Design review of a nanobody against Bifidobacterium PhnA

This site on the PhnA protein of Bifidobacterium poses a problem of mixed chemistry. On a largely helical surface, a small hydrophobic patch lies among acidic and basic side chains, so a binder has to cover nonpolar atoms without stranding the charges beside them. All structures and binding effects described here are computed predictions, not measurements.

Target sequence: MGECRSCGAEVNRTYVADRLLDRLAKSEKKGTPKQMSDQCAKAGIRLPAATIRTWIHQKRLTPDPHGYVTLRDIVPLLRDRAR

Starting nanobody (VHH): QVQLQESGGGLVQPGGSLRLSCAASGFSFYYWDMSWVRQAPGEGREWVSSIRGFSDETYYADSVKGRFTIARDNVKNTLYLLMDSLKSDDTAVYYCARLLNGGRVDSWGQGTQVTVSS

Co-folded model of the target and the binder:
Amino acid sequence: MGECRSCGAEVNRTYVADRLLDRLAKSEKKGTPKQMSDQCAKAGIRLPAATIRTWIHQKRLTPDPHGYVTLRDIVPLLRDRAR
Amino acid sequence: QVQLQESGGGLVQPGGSLRLSCAASGFSFYYWDMSWVRQAPGEGREWVSSIRGFSDETYYADSVKGRFTIARDNVKNTLYLLMDSLKSDDTAVYYCARLLNGGRVDSWGQGTQVTVSS
């Protein structure tokens, strides 16, 4: 961690978020938007199911024929949602 | 804003080699699947090679397998295509592409020209 109190807090927070996103990106488990949202929440990451459904509507995320997506499919979008 | 900028194209003789680069910015490059796609004059775009985000798993079209190598540098946010044993059929504009899941292209670069000629 850095010695800058504010920088250290920001570096530590970014480092933890990056490691959680790496774990999520390895996941190939499929599920509904609700199930994926619940799995993100268990990892300490807030991602509402409605946001995932919006990405599907926008065609930024394509579910399989059963309506399932994976966390690996979601992570690129999740990482870049900071607008 | 997503930006993809290809470079490294040029004129080479058959049997020669080139390295293409694609500088990526405006997105979290590490997590995104990326691809090279080429377009020869008067033809549609042809998929060349892809590399998965995170795991760096690689895939190649049969026409380039064994001759081309896709690679990524997640520190420099740069995608590469190492082309060896070039043939006249490899003459094309080469595009860097960012992929959505399922393989649909989300963003394109401007392209770089590769010309293989005697």

Numbering runs sequentially along each chain and follows no antibody scheme. Substituted residues belong to the binder, and the partners they touch belong to the target. Each step modifies the reference, meaning the best design so far, and is judged against it.

The first step is R52W+L100R. In CDR2, R52 forms a salt bridge with target E28 and rests against R72 despite their like charges, while L100 in CDR3 lies against target R60. Grafting the pair onto the reference is predicted to loosen its grip greatly, so it is dropped. No reliable binding geometry emerges. Plausibly, tryptophan forfeits the salt bridge and the new arginine repels target R60.

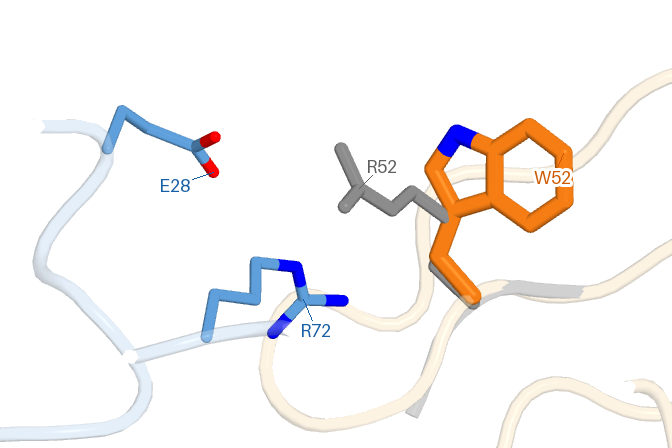
R52W is laid onto the reference pose near target E28 and R72, with the old side chain gray, the new one orange and target residues blue. Here and below, any dashes link polar atoms that lie close in one sampled model; the text follows the consensus of the predictions, so the two can differ.

Next comes G53E+S55W+R98H. The G53 backbone hydrogen-bonds to target R72, S55 grazes the same arginine, and R98 in CDR3 pairs with target D80. For this variant, predicted binding strength shrinks sharply, and the reference stays. The complex is too uncertain to interpret, though larger side chains may crowd CDR2 against the target.

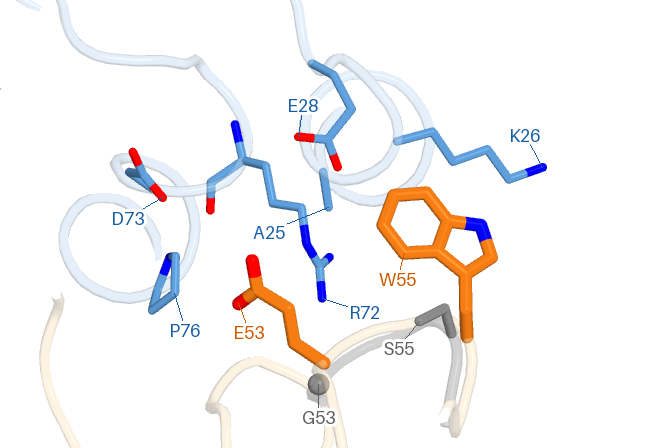
S55W and G53E are overlaid on the reference pose near target E28, R72 and D73.

W32Y+N101Y alters CDR1 and CDR3. W32 covers target P76 and L77 and hydrogen-bonds to D80, while N101 hydrogen-bonds to target D73 and the T62 backbone. With these substitutions, the modelled complex seems far more loosely bound, and neither is kept. The binder finds no definite position. Tyrosine may be too small to replace the indole and too large for the asparagine's polar niche.

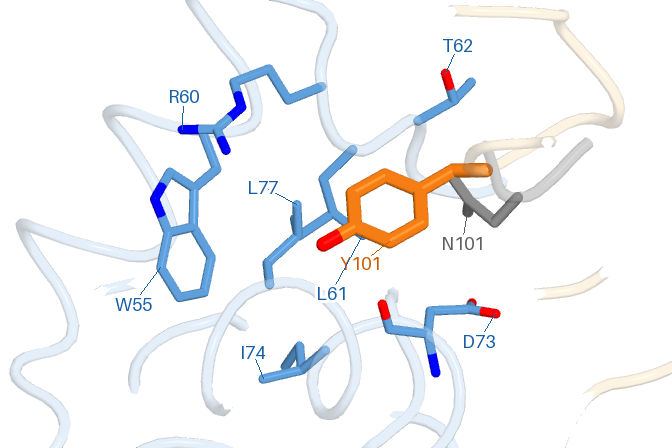
N101Y appears on the reference pose among target R60, T62 and D73.

G53N+R104Q changes the glycine beside target R72 and a CDR3 arginine that hydrogen-bonds to the backbone of target K59. Predicted binding is about on par with that of the reference, which is retained. N53 keeps the backbone bond to R72 and adds a side-chain one, whereas Q104 only brushes K59. Binder Y31 also loses its packing against target P76, and binder R98 nears the like charge of target R60. Gains and losses may cancel.

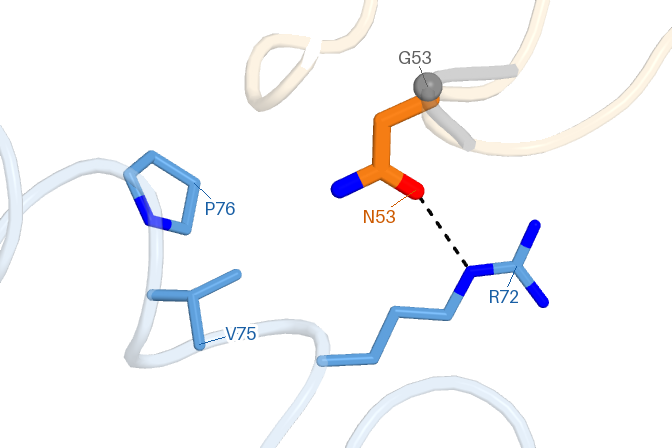
G53N is shown with target R72, V75 and P76.

Y31F+L100F+N101Y follows. Y31 hydrogen-bonds to target D22 and lies across V75, P76 and R79; L100 and N101 meet target R60, T62 and D73. Against the reference, the predicted advantage goes heavily to the reference, which stands. No trustworthy structure results, so the missing hydroxyl at position 31 and the added bulk in CDR3 both remain suspects.

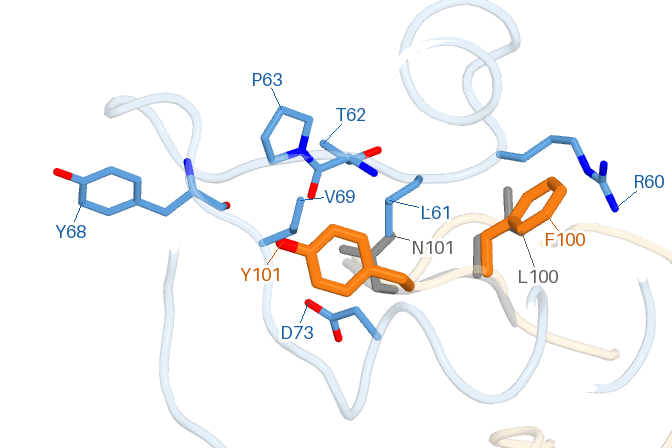
N101Y and L100F are placed on the reference pose beside target R60, T62 and D73.

R52E+F54W+L100Y reverses the charge facing target E28, enlarges the ring resting on target D22, A25 and K26, and replaces the leucine at target R60. Under these substitutions, computed binding is much worse, and they are discarded. The docking is unresolved, but repulsion between the new glutamate and target E28 is a reasonable guess.

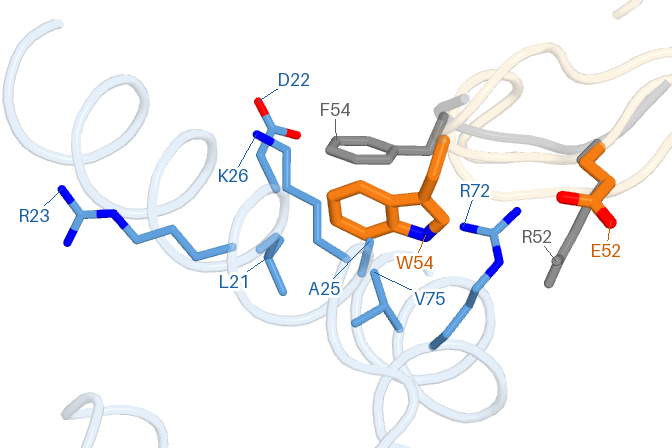
F54W and R52E are overlaid on the reference pose near target D22, A25, K26 and R72.

In F54Y+E57G+N101Y, F54 starts out against the target helix around A25, E57 has no lasting partner, and N101 bonds to target T62 and D73. Adding these to the reference is expected to weaken its grip severely, so it stays unchanged. No dependable pose is found. N101Y again accompanies a loss, suggesting a poor fit for the ring, although it has not been tried alone.

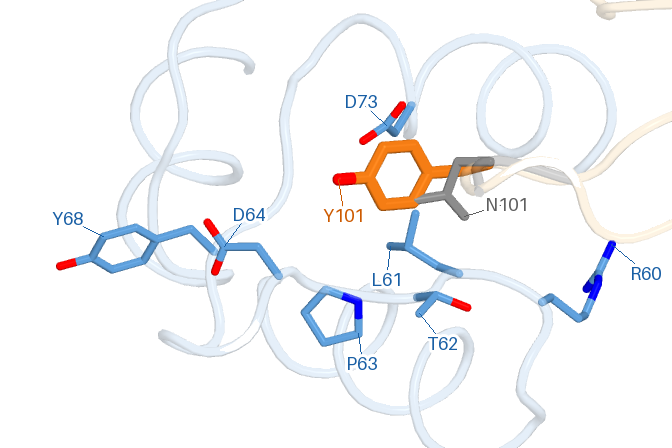
N101Y sits on the reference pose near target L61, T62, P63 and D73.

Y31N+W32Y+R52D changes the CDR1 aromatics over target V75, P76 and L77, along with the arginine paired with target E28. The modelled strength of binding falls steeply, and the variant is set aside. Its placement is uncertain. Smaller side chains probably cover the hydrophobic patch less well, and aspartate would face another acid.

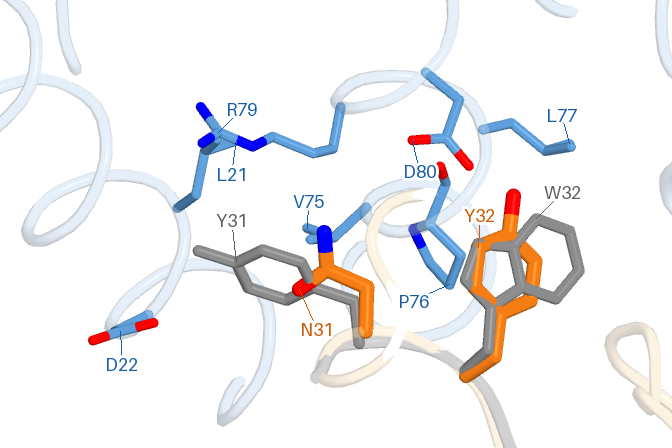
Y31N and W32Y are drawn on the reference pose with target D22, P76, L77 and D80.

Y30E+Y31M+D33Q stays within CDR1, where Y30 skims target D22, Y31 hydrogen-bonds to it, and D33 forms a salt bridge with target R72. The predicted complex seems much more loosely bound, and the reference holds. No clear arrangement emerges, but the set would put an acid near target D22 while removing a hydrogen-bond donor and a charge pair, any of which could hurt.

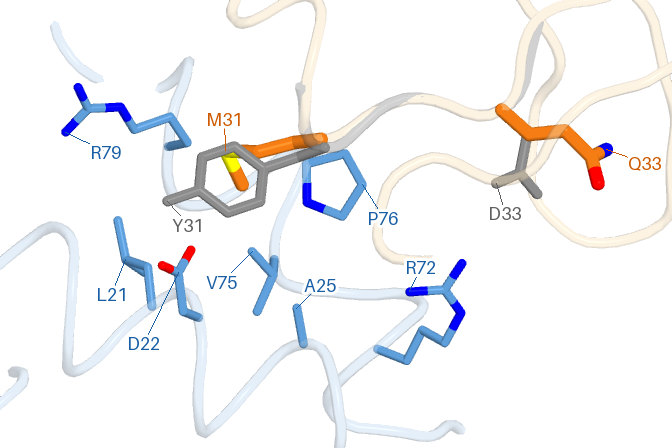
Y31M and D33Q appear on the reference pose beside target D22, R72 and P76.

The next step is F27K+S28W+R104F. F27 lightly touches target D80, S28 hydrogen-bonds to D80 and leans on R79, and R104 reaches the target K59 backbone. Expected binding is far worse than that of the reference, so nothing carries forward. The new contacts cannot be assigned, though tryptophan may be too bulky for the serine's place.

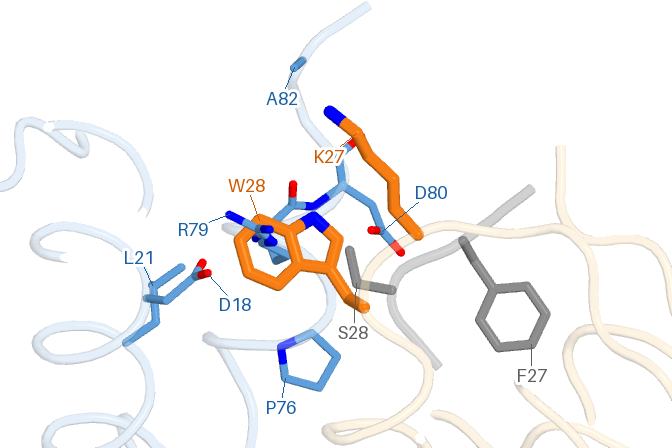
S28W and F27K are laid onto the reference pose near target R79 and D80.

S28G+G53D+F54L changes the serine at target D80, the glycine at target R72 and the ring over target A25. In predicted binding, the reference wins by a wide margin and remains. The variant has no settled pose. An acid near R72 looks attractive, but it may fit badly, or the other substitutions may outweigh it.

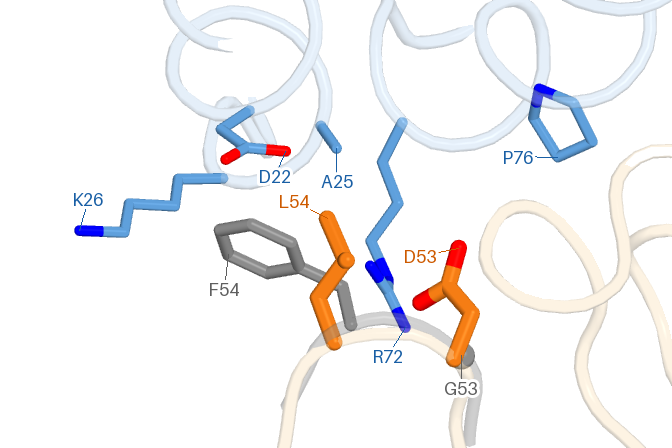
F54L and G53D are placed on the reference pose with target D22, A25, K26 and R72.

Y30R+G53S+V105P replaces the tyrosine skimming target D22, the glycine whose backbone bonds to target R72, and a CDR3 valine with no stable contact. Under this set, predicted binding is far better, and the variant becomes the reference. R30 forms a salt bridge with D22, and S53 hydrogen-bonds to R72. Binder Y31 gains packing against target A25, while binder R98 loses its bridge to target D80. Turning a marginal contact into a charge pair is a likely contributor, but the serine may also help, as may loop stiffening by P105, which still has no steady partner.

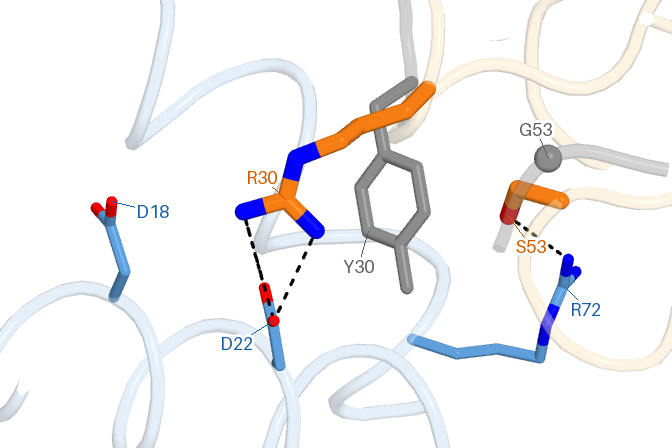
Y30R and G53S are shown with target D18, D22 and R72.

On this new reference, S28E+W32G replaces residues that hydrogen-bond to target D80, with W32 also covering P76 and L77. Introducing the pair is predicted to loosen the grip drastically, and it is rejected. No convincing complex forms. Glycine would leave the hydrophobic patch bare, and the binder's new glutamate may repel target D80.

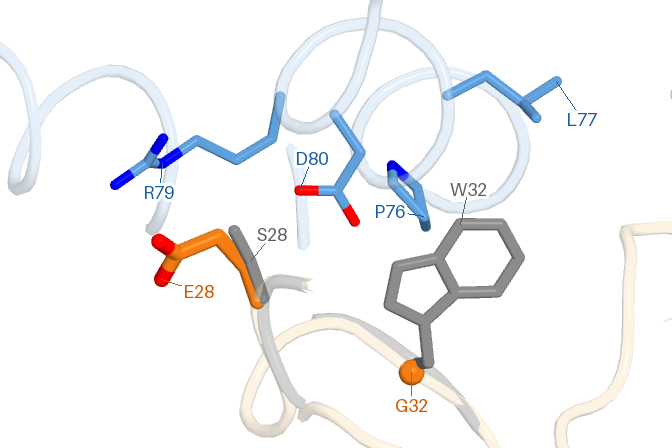
W32G and S28E are overlaid on the reference pose near target P76, L77, R79 and D80.

R52L+F54L puts leucine in place of both the arginine paired with target E28 and the ring against target D22, A25 and K26. Computed binding strength drops greatly, leaving the reference in place. The geometry is undetermined, but leucine presumably replaces neither the charge nor the broad aromatic face.

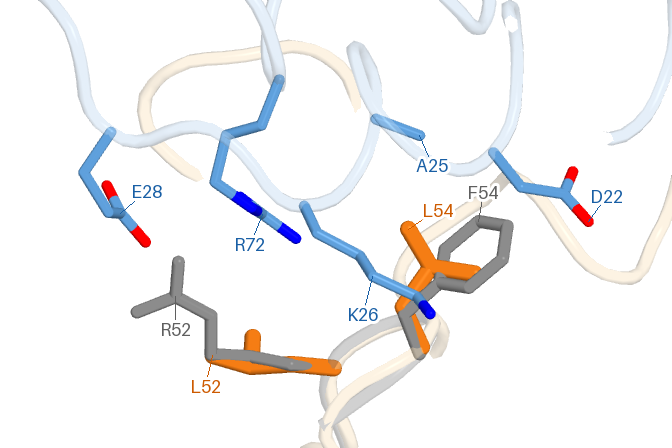
R52L and F54L appear on the reference pose with target A25, K26, E28 and R72.

F27Y+S28Y+L100Y installs tyrosines where F27 grazes target D80, S28 hydrogen-bonds to it, and L100 meets target R60. The modelled complex seems far less tightly bound, and the reference is kept. Y27 still only grazes D80, Y28 trades the D80 bonds for packing against R79, and Y100 touches L77 as well as R60. Binder W32 now rests on target D80 without a hydrogen bond, and binder R98 regains its salt bridge. Bulk may strain the fit, though these contacts do not clearly explain so large a loss.

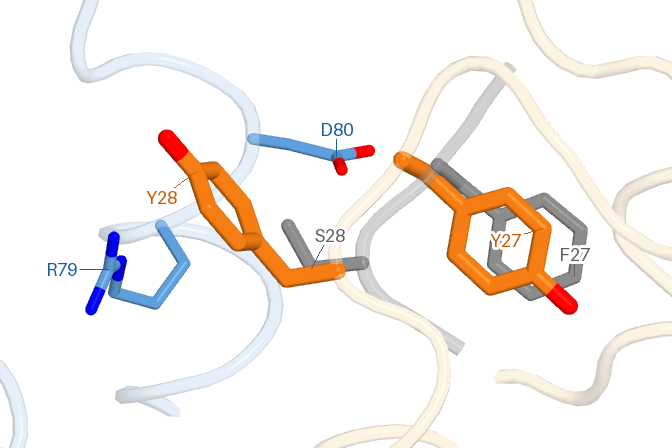
S28Y and F27Y are shown beside target R79 and D80.

F27Y+W32F alters the ring at the edge of target D80 and the indole spanning target P76, L77 and D80. Predicted binding is much worse than that of the reference, and the pair is dropped. Y27 remains peripheral, and F32 reaches only P76. Binder S28 shifts its hydrogen bonding from target D80 to R79, and binder N101 loses its bond to target D73, although binder R98 and L100 pick up target D80 and L77, respectively. The smaller ring at position 32 is the likelier cause, but it is not isolated.

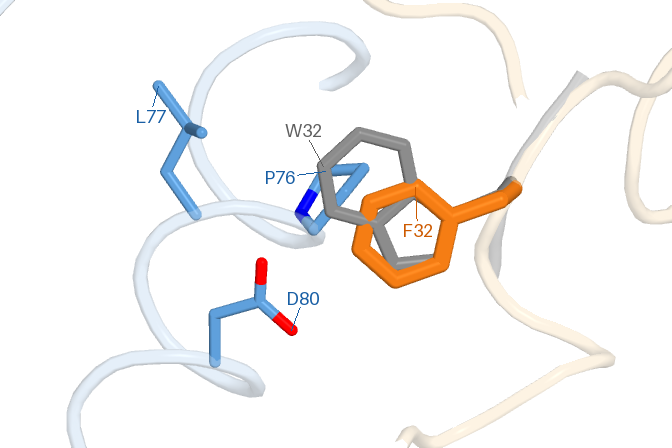
W32F is shown with target P76, L77 and D80.

F54G+N101I removes the ring lying on the target helix at A25 and the amide bonded to target T62 and D73. The computed comparison strongly favors the reference, which stays. The variant cannot be placed with confidence. Glycine offers little packing surface and isoleucine's side chain cannot hydrogen-bond, so either could be responsible.

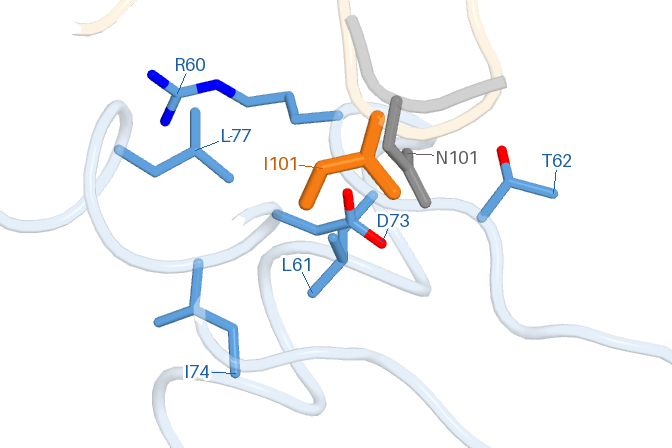
N101I is drawn on the reference pose among target R60, T62 and D73.

S28G+D33T+F54G changes the partners of target D80, R72 and the D22, A25 and K26 surface, respectively. Under these substitutions, binding is expected to be far worse, and none is adopted. No credible pose remains, perhaps because polar, ionic and packing contacts are stripped together.

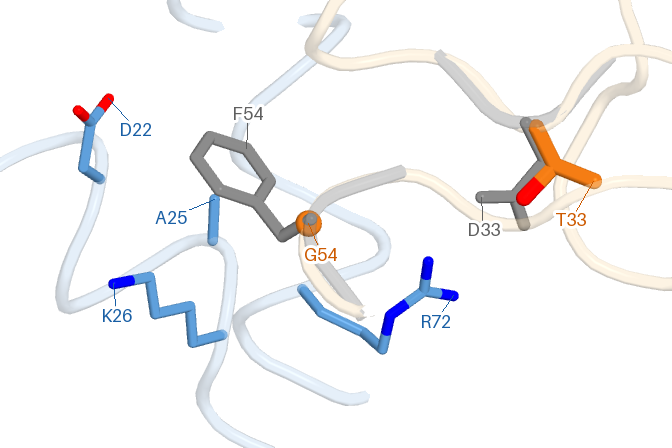
F54G and D33T sit on the reference pose near target D22, A25, K26 and R72.

S28A+G102N replaces the serine hydrogen-bonded to target D80 and a CDR3 glycine with no persistent contact. Grafting the pair onto the reference improves its predicted grip, and both are carried forward. A28 nestles against target R79, while N102 packs against and hydrogen-bonds to target T62. Target D80 loses its hydrogen bonds to binder positions 28 and 32 but recovers its salt bridge with binder R98. The added hold on T62 may drive the gain, and those D80 hydrogen bonds appear dispensable.

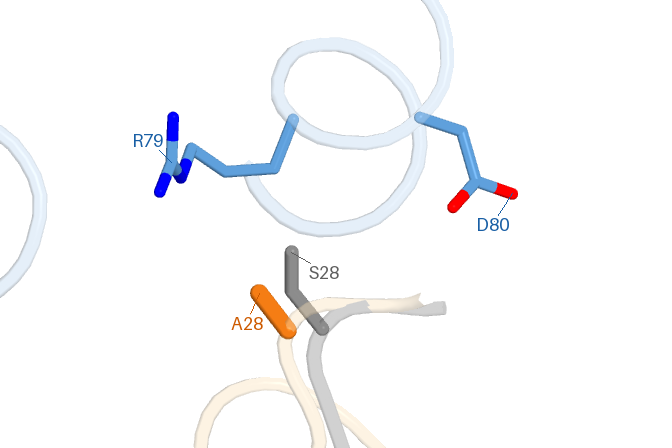
S28A is shown beside target R79 and D80.

The best design overall carries S28A+Y30R+G53S+G102N+V105P. It has a confidently modelled interface and is predicted to bind far better than the start.

Final sequence: QVQLQESGGGLVQPGGSLRLSCAASGFAFRYWDMSWVRQAPGEGREWVSSIRSFSDETYYADSVKGRFTIARDNVKNTLYLLMDSLKSDDTAVYYCARLLNNGRPDSWGQGTQVTVSS

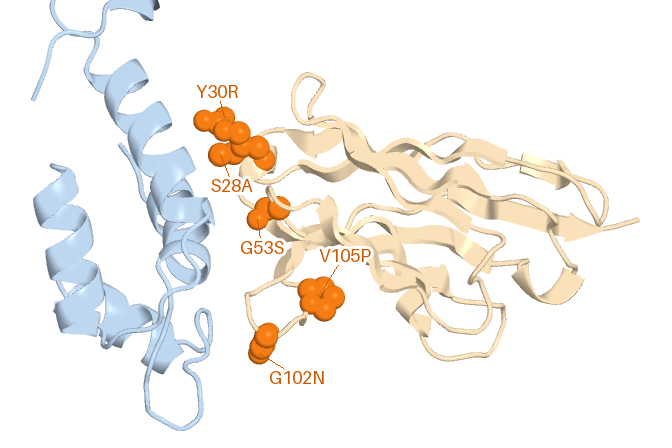
The whole final complex shows the target in pale blue and the binder in pale orange, with side chains that differ from the start as orange spheres.

The predictions favor an aromatic core ringed by matched charges. Binder Y31 and W32 cover the target patch from V75 to L77, and binder F54 lies on the helix around target A25. Around them, binder R30, R52 and R98 meet target D22, E28 and D80, and binder D33 meets target R72, although the R98 bridge comes and goes without tracking the outcome. Compact polar side chains suit binder positions 53, 101 and 102, facing target R72, D73 and T62, and alanine or serine suits position 28.

The predictions disfavor shrinking the core aromatics, removing the charge at binder position 33 or 52, placing acids near the target's acids or at position 53, and adding bulk at 28, 100 or 101. Because every substitution comes in combination, each of these preferences remains an inference.